# Designing an antibody against MLP328

The surface this antibody covered on MLP-like protein 328 (MLP328), from Arabidopsis thaliana, was a stretch of beta strands bordered by helices and loops. It offered exposed backbone, a hydrophobic patch and a scattering of acidic and histidine side chains. All structures and outcomes here were computed predictions, and experiments might show something different.

Target: MATSGTYVTEVPLKGSAEKHYKRWRSENHLFPDAIGHHIQGVTIHDGEWDSHGAIKIWNYTCDGKPEVFKERREIDDENMAVTFRGLEGHVMEQLKVYDVIFQFIQKSPDDIICKITMIWEKQNDDMPEPSNYMKFVKSLAADMDDHVLKA

Starting heavy and light variable domains: VH: EVQLVQSGAEVKKPGSSVKVSCKASGGTFSDYAIGWVRQAPGQGLEWMGGIIPIFGTADYAQKFQGRVTITADESTTTAYMELSGLTSDDTAVYYCAREGDYWYGMDVWGQGTTVTVSS VL: EIVLTQSPDFQSVTPKEKVTITCRASQSIGSSLHWYQQKPDQPPKLLIKYASQSFSGVPSRFSGSGSGTDFTLTINGLEAEDAGTYYCHQSSSLPYTFGPGTKVDIK

Backbone model:
Amino acid sequence: MATSGTYVTEVPLKGSAEKHYKRWRSENHLFPDAIGHHIQGVTIHDGEWDSHGAIKIWNYTCDGKPEVFKERREIDDENMAVTFRGLEGHVMEQLKVYDVIFQFIQKSPDDIICKITMIWEKQNDDMPEPSNYMKFVKSLAADMDDHVLKA
Amino acid sequence: EVQLVQSGAEVKKPGSSVKVSCKASGGTFSDYAIGWVRQAPGQGLEWMGGIIPIFGTADYAQKFQGRVTITADESTTTAYMELSGLTSDDTAVYYCAREGDYWYGMDVWGQGTTVTVSS
Amino acid sequence: EIVLTQSPDFQSVTPKEKVTITCRASQSIGSSLHWYQQKPDQPPKLLIKYASQSFSGVPSRFSGSGSGTDFTLTINGLEAEDAGTYYCHQSSSLPYTFGPGTKVDIK
């Protein structure tokens, strides 16, 4: 059992990489309306919705359990990537490092990939690997697809 | 069913401090945030600050920064709000309220604690 | 800090009529706006969460709408027990803020 690692996955999405990126980069206030069974709320702790270095608090349901998570985001416009760096939350009781990178890559005019990279380290050897959180963030990207297309 | 029960009314002198307790029963204490909201006589609601127990730190409205301390004790499922440097402008009913249980909004409120500041 | 304003400050309304209360935010808050009812000498009660979602046990005559900066609470067919003060509250950005309130009386 690894005590740290990196998960990487790709989620096929439709439409424009720029529109998907904008949603994740700048429009997190739309998440509860779009995917409210996953994300019940997002609150700005510090900064603005579209600020590099902003701190946001997420209220979500993972595996049927309500959780809260505080992150600082990093914006990389050149690569259409946003990184959520874990600061506090239920996930941080399991992990001392939890960084999730969402990158949007245009493959053809109507097809994109959301590449999700999760960098993690367990709090201790007894903690499980974060496969449930990777499954969760994959579902966020997949379920957001329809709502970005309608925008 | 989740309930929030607050400590009793207090009469305080200017310059002193007050500490109000908020005991949660029912549900899981760590599942939600506890916020503190006050209401001066005949006035509206004013958010003072709040704590998410799993974070271990509190956030405060700028107006109260430096005068208010909000804490939580998970072993007793009790949150506390302490306000120092009291003036007559601090005379109000002080509420604790929970939020963050799946859906936003303060869905459970304490009964309120009347604090009167007079010389 | 996000400022919320409410209109009107006060309404006196005949039973069974429609009540409309507006809340306006100083900047976009998406749908992170909540409505509370407060009766005299009682704590507030949550009515509408997230702009338009009725809280459990709230009568169907209460509804909310809006997004961004402009929000509306509607009471469609006012009942006597609905007299009280109504507050909007935003959770888009810390610190949280409340609107100044709208008092509703029965004519």

Numbering runs sequentially along each chain. Antibody residues are marked heavy or light, and the rest belong to the target.

At the start, heavy Phe55 in CDR-H2 lay against target Ile57, Val68, Lys70, Glu88 and Gly89, with heavy Ile52 and Ile54 packed nearby. CDR-L3 made backbone hydrogen bonds with target Thr43 and Ile44. Each variant was built on the best design so far and compared with it.

1. With heavy Asp31→Ser/light Leu94→Tyr, the antibody was predicted to bind about as before. The light tyrosine kept leucine's backbone hydrogen bond to target Ile44 and its contact with His45, while reaching Thr43 and Ile57. Heavy Ser31 only grazed the target, and heavy Tyr102 left Gln40. Neither edit was kept.

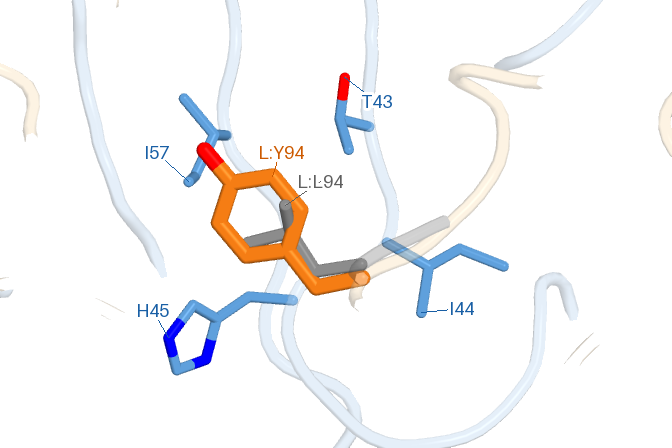
Light Leu94→Tyr beside target Thr43, Ile44, His45 and Ile57, with the old side chain gray, the new one orange and target residues blue. In every panel, a dashed line is a polar contact in that particular model; some don't hold up in repeat predictions, and the text doesn't count them.

2. The modelled interface after heavy Ser30→Arg/heavy Asp31→Ser/light Ser32→Tyr was plausibly as stable as before. From largely idle positions, heavy Arg30 formed a salt bridge with target Glu93, heavy Ser31 hydrogen-bonded to His90, and light Tyr32 met His29, Pro32 and the Val42 backbone. Light Ser31 lost its bond to Asp33, perhaps offsetting these gains. The starting design stayed.

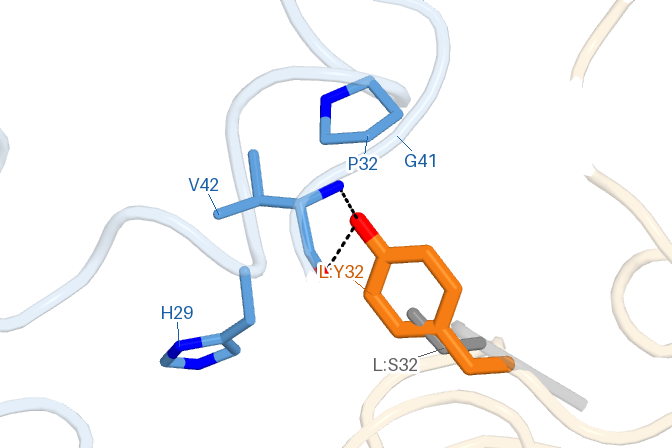
Light Ser32→Tyr with target His29, Pro32, Gly41 and Val42.

3. Heavy Asp31→Ser/light Gln53→Arg was probably a setback for predicted binding. Light Arg53 made a salt bridge to target Asp33 where glutamine had made no steady contact, and heavy Ser31 merely brushed the surface. However, light Ser31 lost Asp33 and heavy Tyr104 lost Gln40, so the bridge may have been a poor trade. Both edits were dropped.

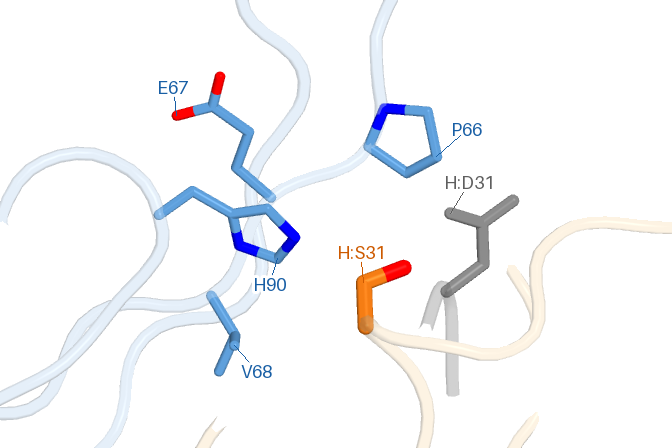
Heavy Asp31→Ser with target Pro66, Glu67, Val68 and His90.

4. With the best design so far as the baseline, heavy Asp31→Ser/heavy Glu99→Gln left computed affinity about level. The serine skimmed target Pro66, Val68 and His90, while heavy position 99 made no steady contact in either form. Light Tyr96 picked up Thr43, but removing these negative charges brought no evident benefit, and the variant was set aside.

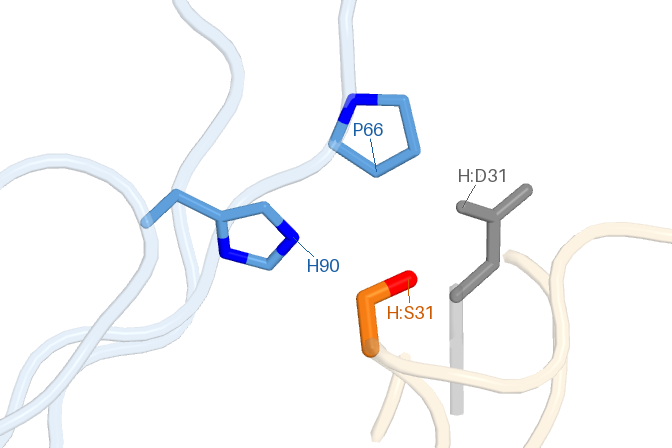
Heavy Asp31→Ser near target Pro66 and His90.

5. Judged against the best design so far, heavy Ser30→Arg/heavy Asp31→Ser/light Ser32→Tyr/light Ser93→Arg improved predicted binding. Light Ser93 had hardly reached the target, whereas arginine lay along Ile44, hydrogen-bonded to the Gly47 backbone and formed a salt bridge with Glu48. Only this edit separated the variant from variant 2, suggesting that a long, positive side chain suited this acidic loop, at least in this company. All four edits were carried forward.

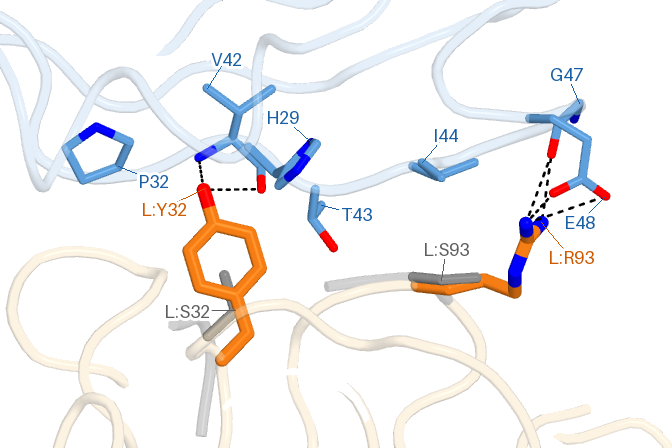
Light Ser32→Tyr/light Ser93→Arg with target His29, Pro32, Val42, Ile44, Gly47 and Glu48.

6. Given heavy Ser31→Thr, the antibody was expected to bind more readily. Threonine preserved serine's hydrogen bond to target His90 and also packed against that residue. Its extra methyl group plausibly improved the fit without sacrificing the hydroxyl. Although light Tyr50 slipped off Pro32, the edit was kept.

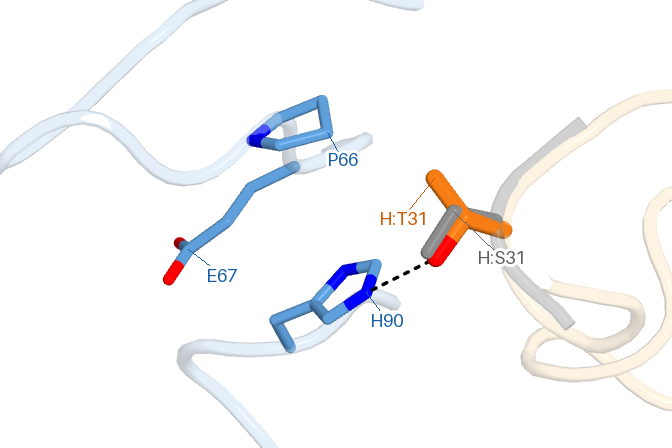
Heavy Ser31→Thr with target Pro66, Glu67 and His90.

7. After heavy Trp103→Lys/heavy Tyr104→Trp, the modelled interface was plausibly less stable. Heavy position 103 went from grazing target Gln40 to resting on Asn59, and heavy position 104 exchanged packing on Gly41 for a hydrogen bond to the Gln40 backbone. Light Tyr32 also lost its packing against His29. These exchanges did not clearly explain the decline, and neither edit was retained.

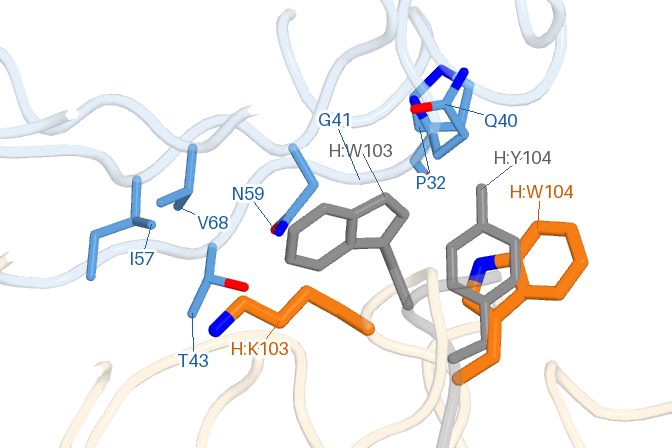
Heavy Trp103→Lys/heavy Tyr104→Trp with target residues including Gln40, Gly41 and Asn59.

8. Heavy Thr31→Ser/heavy Gly50→Trp/heavy Glu99→Phe was likely a step back in computed binding. Serine held the hydrogen bond to target His90 but surrendered threonine's packing. Heavy Trp50 only skimmed Thr43 and Ile57, and heavy Phe99 found no steady target partner. Undoing variant 6 could account for the loss, though the bulky additions may have contributed. The variant was discarded.

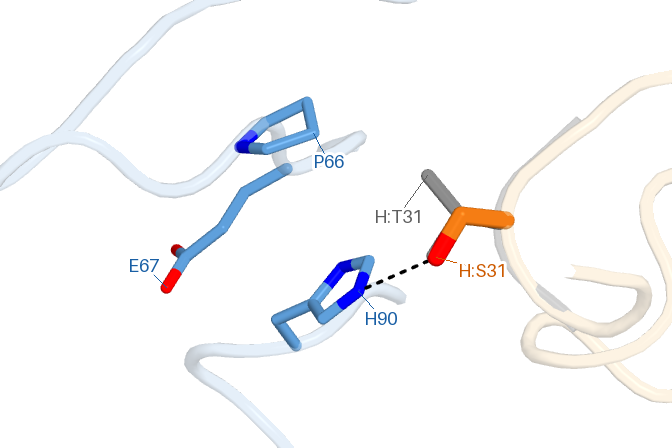
Heavy Thr31→Ser beside target Pro66, Glu67 and His90.

9. Relative to the best design so far, heavy Gly50→Trp/light Gly30→Tyr kept predicted affinity at baseline. Neither glycine had made steady contact. Light Tyr30 now leaned on the rings of target His29 and Trp49, while heavy Trp50 remained at the fringe. Light Tyr32 lost its bond to the Val42 backbone, possibly cancelling the added packing. Nothing was carried forward.

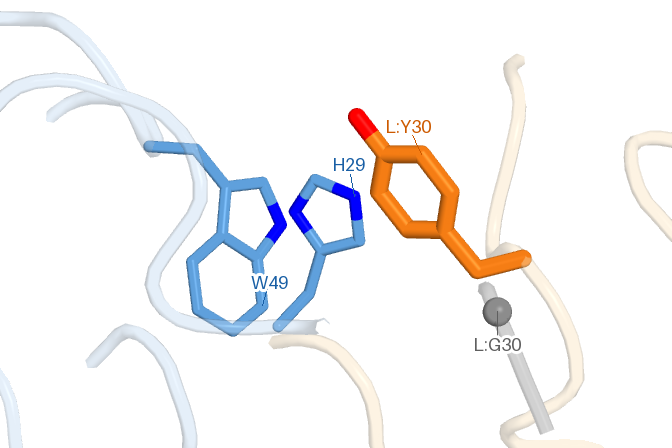
Light Gly30→Tyr with target His29 and Trp49.

10. Compared with the best design so far, heavy Thr31→Ser/light Tyr32→Ser/light Arg93→Ser diminished predicted binding. Heavy position 31 stopped packing against target His90, light position 32 let go of His29 and Val42, and light position 93 lost its hold on Ile44, Gly47 and Glu48. Serine seemed too short for these jobs, consistent with variants 5 and 6. The larger residues stayed.

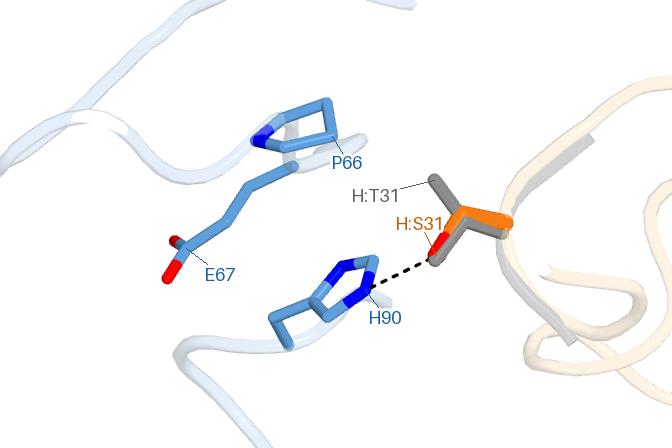
Heavy Thr31→Ser near target Pro66, Glu67 and His90.

11. Carrying light Gly30→Tyr/light Ser31→Arg, the antibody was predicted to bind slightly more readily. Both positions had lacked steady contacts. The tyrosine settled against target His29 and the arginine paired with the negative charge of Asp33, while light Tyr32 lost its Val42 backbone bond. The salt bridge may have tipped the balance, but neither edit was tested alone. Both were kept.

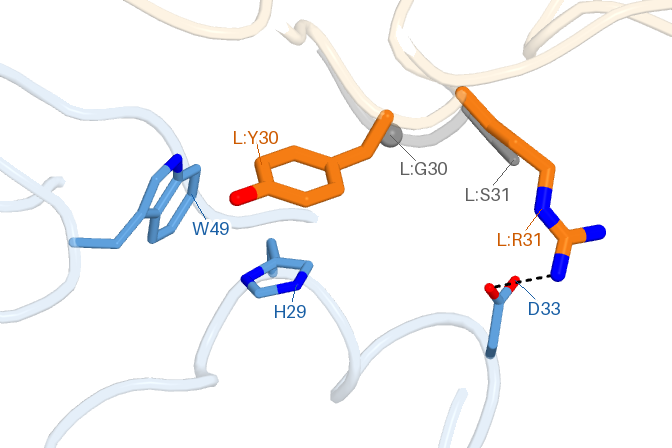
Light Gly30→Tyr/light Ser31→Arg with target His29, Asp33 and Trp49.

12. The computed interface after heavy Gly27→Tyr/light Arg31→Lys looked about as stable as before. Lysine maintained the salt bridge to target Asp33 and packed against it, suggesting that either positive side chain could serve. Heavy position 27 made no steady contact with or without a ring. The edits were not adopted.

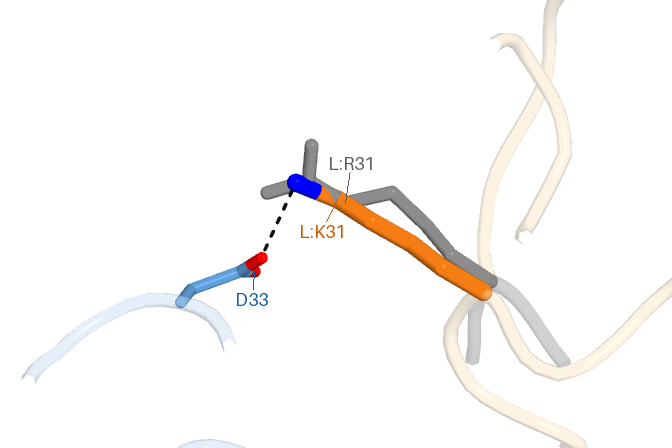
Light Arg31→Lys with target Asp33.

13. Heavy Gly50→Trp alone was likely a wash for predicted binding. Despite its size, tryptophan only brushed target Thr43 and Ile57. Heavy Trp103 gained contacts with Ile57, Asn59 and Val68, but heavy Ile52 lost Val68 and heavy Thr31 lost Glu67. The bulk appeared mainly to redistribute contacts, and glycine remained.

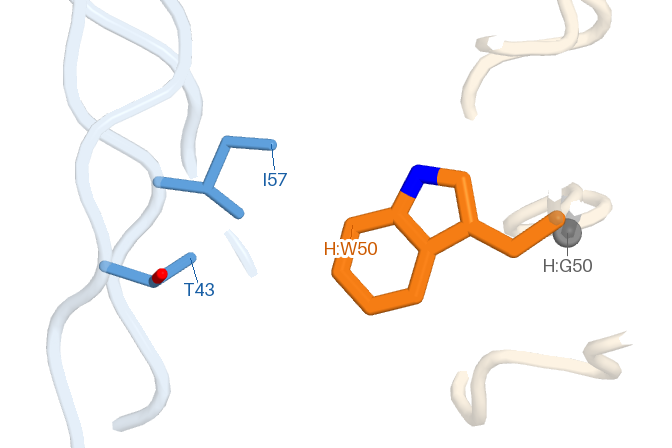
Heavy Gly50→Trp with target Thr43 and Ile57.

14. Taking the best design so far as the baseline, heavy Phe55→Arg/light Leu94→Tyr sharply lowered predicted affinity. The antibody adopted a different pose. Heavy Arg55 met target His37 and Thr61, away from phenylalanine's patch around Ile57 and Val68, and light position 94 moved from Ile44 and His45 to Lys65 and Pro66. Since variant 1 had tolerated the light tyrosine, replacing a hydrophobic anchor with a charge was the likelier cause. Both edits were rejected.

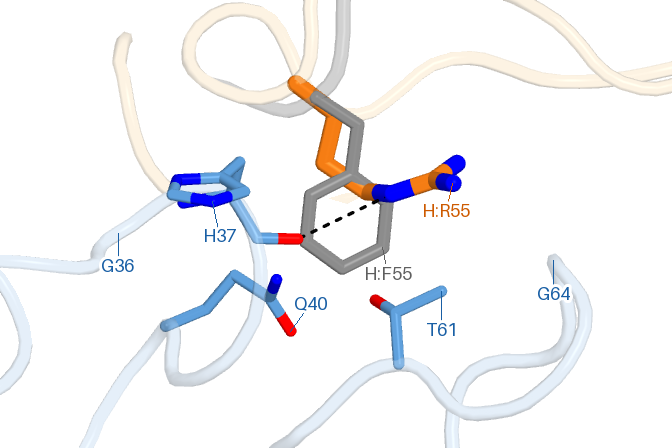
Heavy Phe55→Arg with target Gly36, His37, Gln40, Thr61 and Gly64, the old binder laid onto the new pose.

15. Set against the best design so far, heavy Thr28→Glu/heavy Glu99→Tyr/heavy Trp103→Arg conferred better modelled binding. None of the old residues had held a steady contact, and of the new ones only heavy Arg103 did, donating a hydrogen bond to the target Pro32 backbone. Elsewhere, heavy Thr31 gained Val68, heavy Ile52 gained Ile57, and light Tyr32 recovered its Val42 bond. The benefit may have been partly indirect and could not be assigned to one edit. All three went forward.

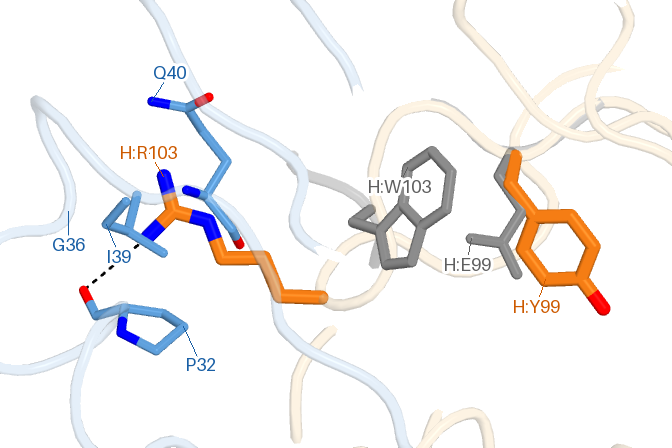
Heavy Glu99→Tyr/heavy Trp103→Arg with target Pro32, Gly36, Ile39 and Gln40, the old binder laid onto the new pose.

16. With heavy Tyr102→Thr/light Ser91→Thr, the antibody was expected to bind much as before. Heavy Thr102 kept tyrosine's contact with target Asn59, adding a backbone hydrogen bond to it and packing against Gln40. Light position 91 still bonded to Thr43 through its backbone. Losing the light Arg31 bridge to Asp33 and the light Tyr32 bond to Val42 may have balanced the gains. Neither edit stayed.

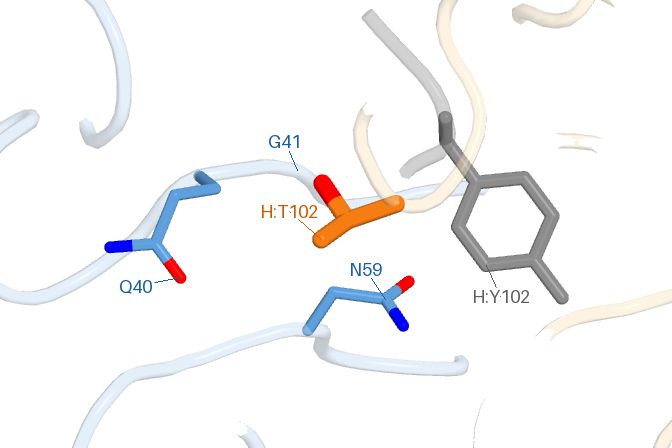
Heavy Tyr102→Thr with target Gln40, Gly41 and Asn59, the old binder laid onto the new pose.

17. Following heavy Tyr104→Trp, the predicted interface was plausibly just as stable. The tyrosine had no steady contact at this stage, whereas tryptophan covered target Pro32, Gln40 and Gly41 and hydrogen-bonded to the Gln40 backbone. Light Tyr32 again lost its Val42 bond, perhaps an even exchange. The edit was left out.

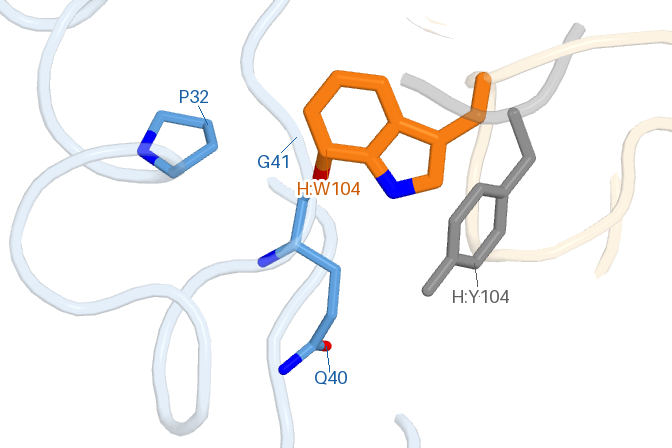
Heavy Tyr104→Trp with target Pro32, Gln40 and Gly41.

18. Light Tyr50→Lys was likely a setback for modelled binding. Tyrosine had both hydrogen-bonded to target Asp33 and packed against it, while lysine offered only a salt bridge. With light Arg31 already paired to that aspartate, more charge may have been worth less than the ring. Heavy Arg103 also gained a bond to the Val42 backbone as light Tyr32 lost its own. Light Tyr50 was retained.

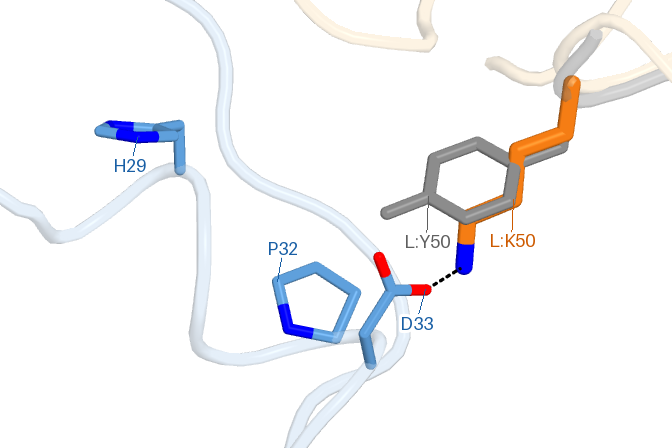
Light Tyr50→Lys with target His29, Pro32 and Asp33.

19. Against the best design so far, heavy Asp101→Pro/heavy Tyr104→Trp held computed affinity near baseline. Proline gave up aspartate's faint touch on target Asn59, and tryptophan again engaged Gln40. Heavy Tyr102 gained a bond to Thr61, light Tyr30 traded Trp49 for Leu30, and light Tyr32 lost its Val42 bond. The changes seemed to cancel, and neither edit was kept.

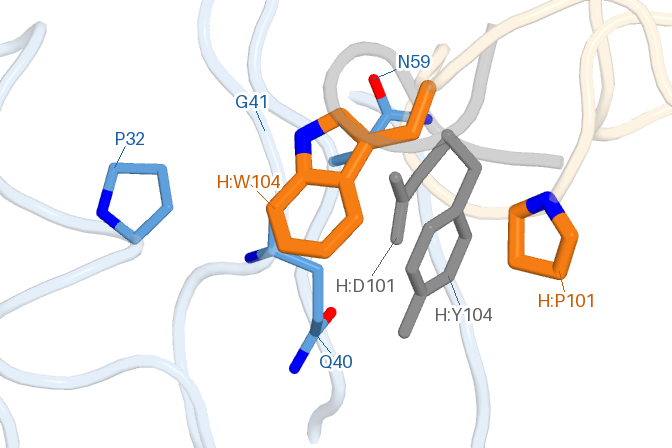
Heavy Asp101→Pro/heavy Tyr104→Trp with target Pro32, Gln40, Gly41 and Asn59.

The best design overall was variant 15, predicted to bind far better than the start. It carried heavy Glu28, Arg30, Thr31, Tyr99 and Arg103, together with light Tyr30, Arg31, Tyr32 and Arg93.

Final sequences: VH: EVQLVQSGAEVKKPGSSVKVSCKASGGEFRTYAIGWVRQAPGQGLEWMGGIIPIFGTADYAQKFQGRVTITADESTTTAYMELSGLTSDDTAVYYCARYGDYRYGMDVWGQGTTVTVSS VL: EIVLTQSPDFQSVTPKEKVTITCRASQSIYRYLHWYQQKPDQPPKLLIKYASQSFSGVPSRFSGSGSGTDFTLTINGLEAEDAGTYYCHQSSRLPYTFGPGTKVDIK

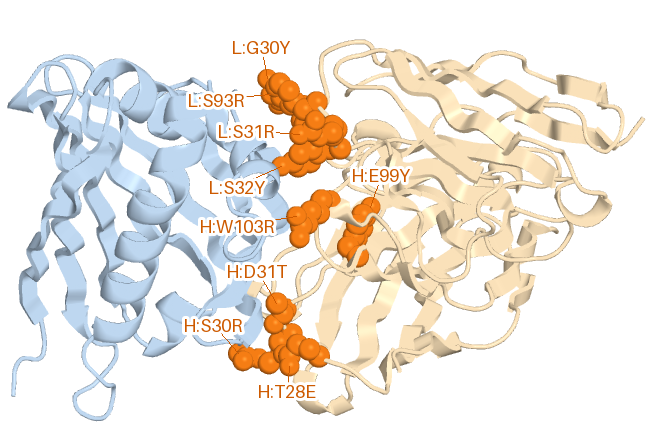
The final complex, with the target pale blue, the binder pale orange and side chains that differ from the start as orange spheres.

The predictions favored a binder with a hydrophobic anchor, heavy Phe55 supported by heavy Ile52, on target Ile57 and Val68, and with the CDR-L3 backbone paired to Ile44. The best-isolated gains were a long, positive arginine at light 93, reaching Glu48, and a threonine at heavy 31, both bonding to and packing against His90. At target Asp33, they preferred tyrosine to lysine at light 50, while either arginine or lysine served at light 31.

Other features succeeded only in groups: light Tyr30 and Tyr32 around target His29, heavy Arg30 opposite Glu93, and heavy Arg103 at the Pro32 backbone. The results argued against putting a charge in place of the heavy Phe55 anchor, shrinking engaged side chains to serine, or assuming that any new salt bridge would help. Tryptophan at heavy 50 or 104 brought no predicted gain, as its new contacts came with losses elsewhere.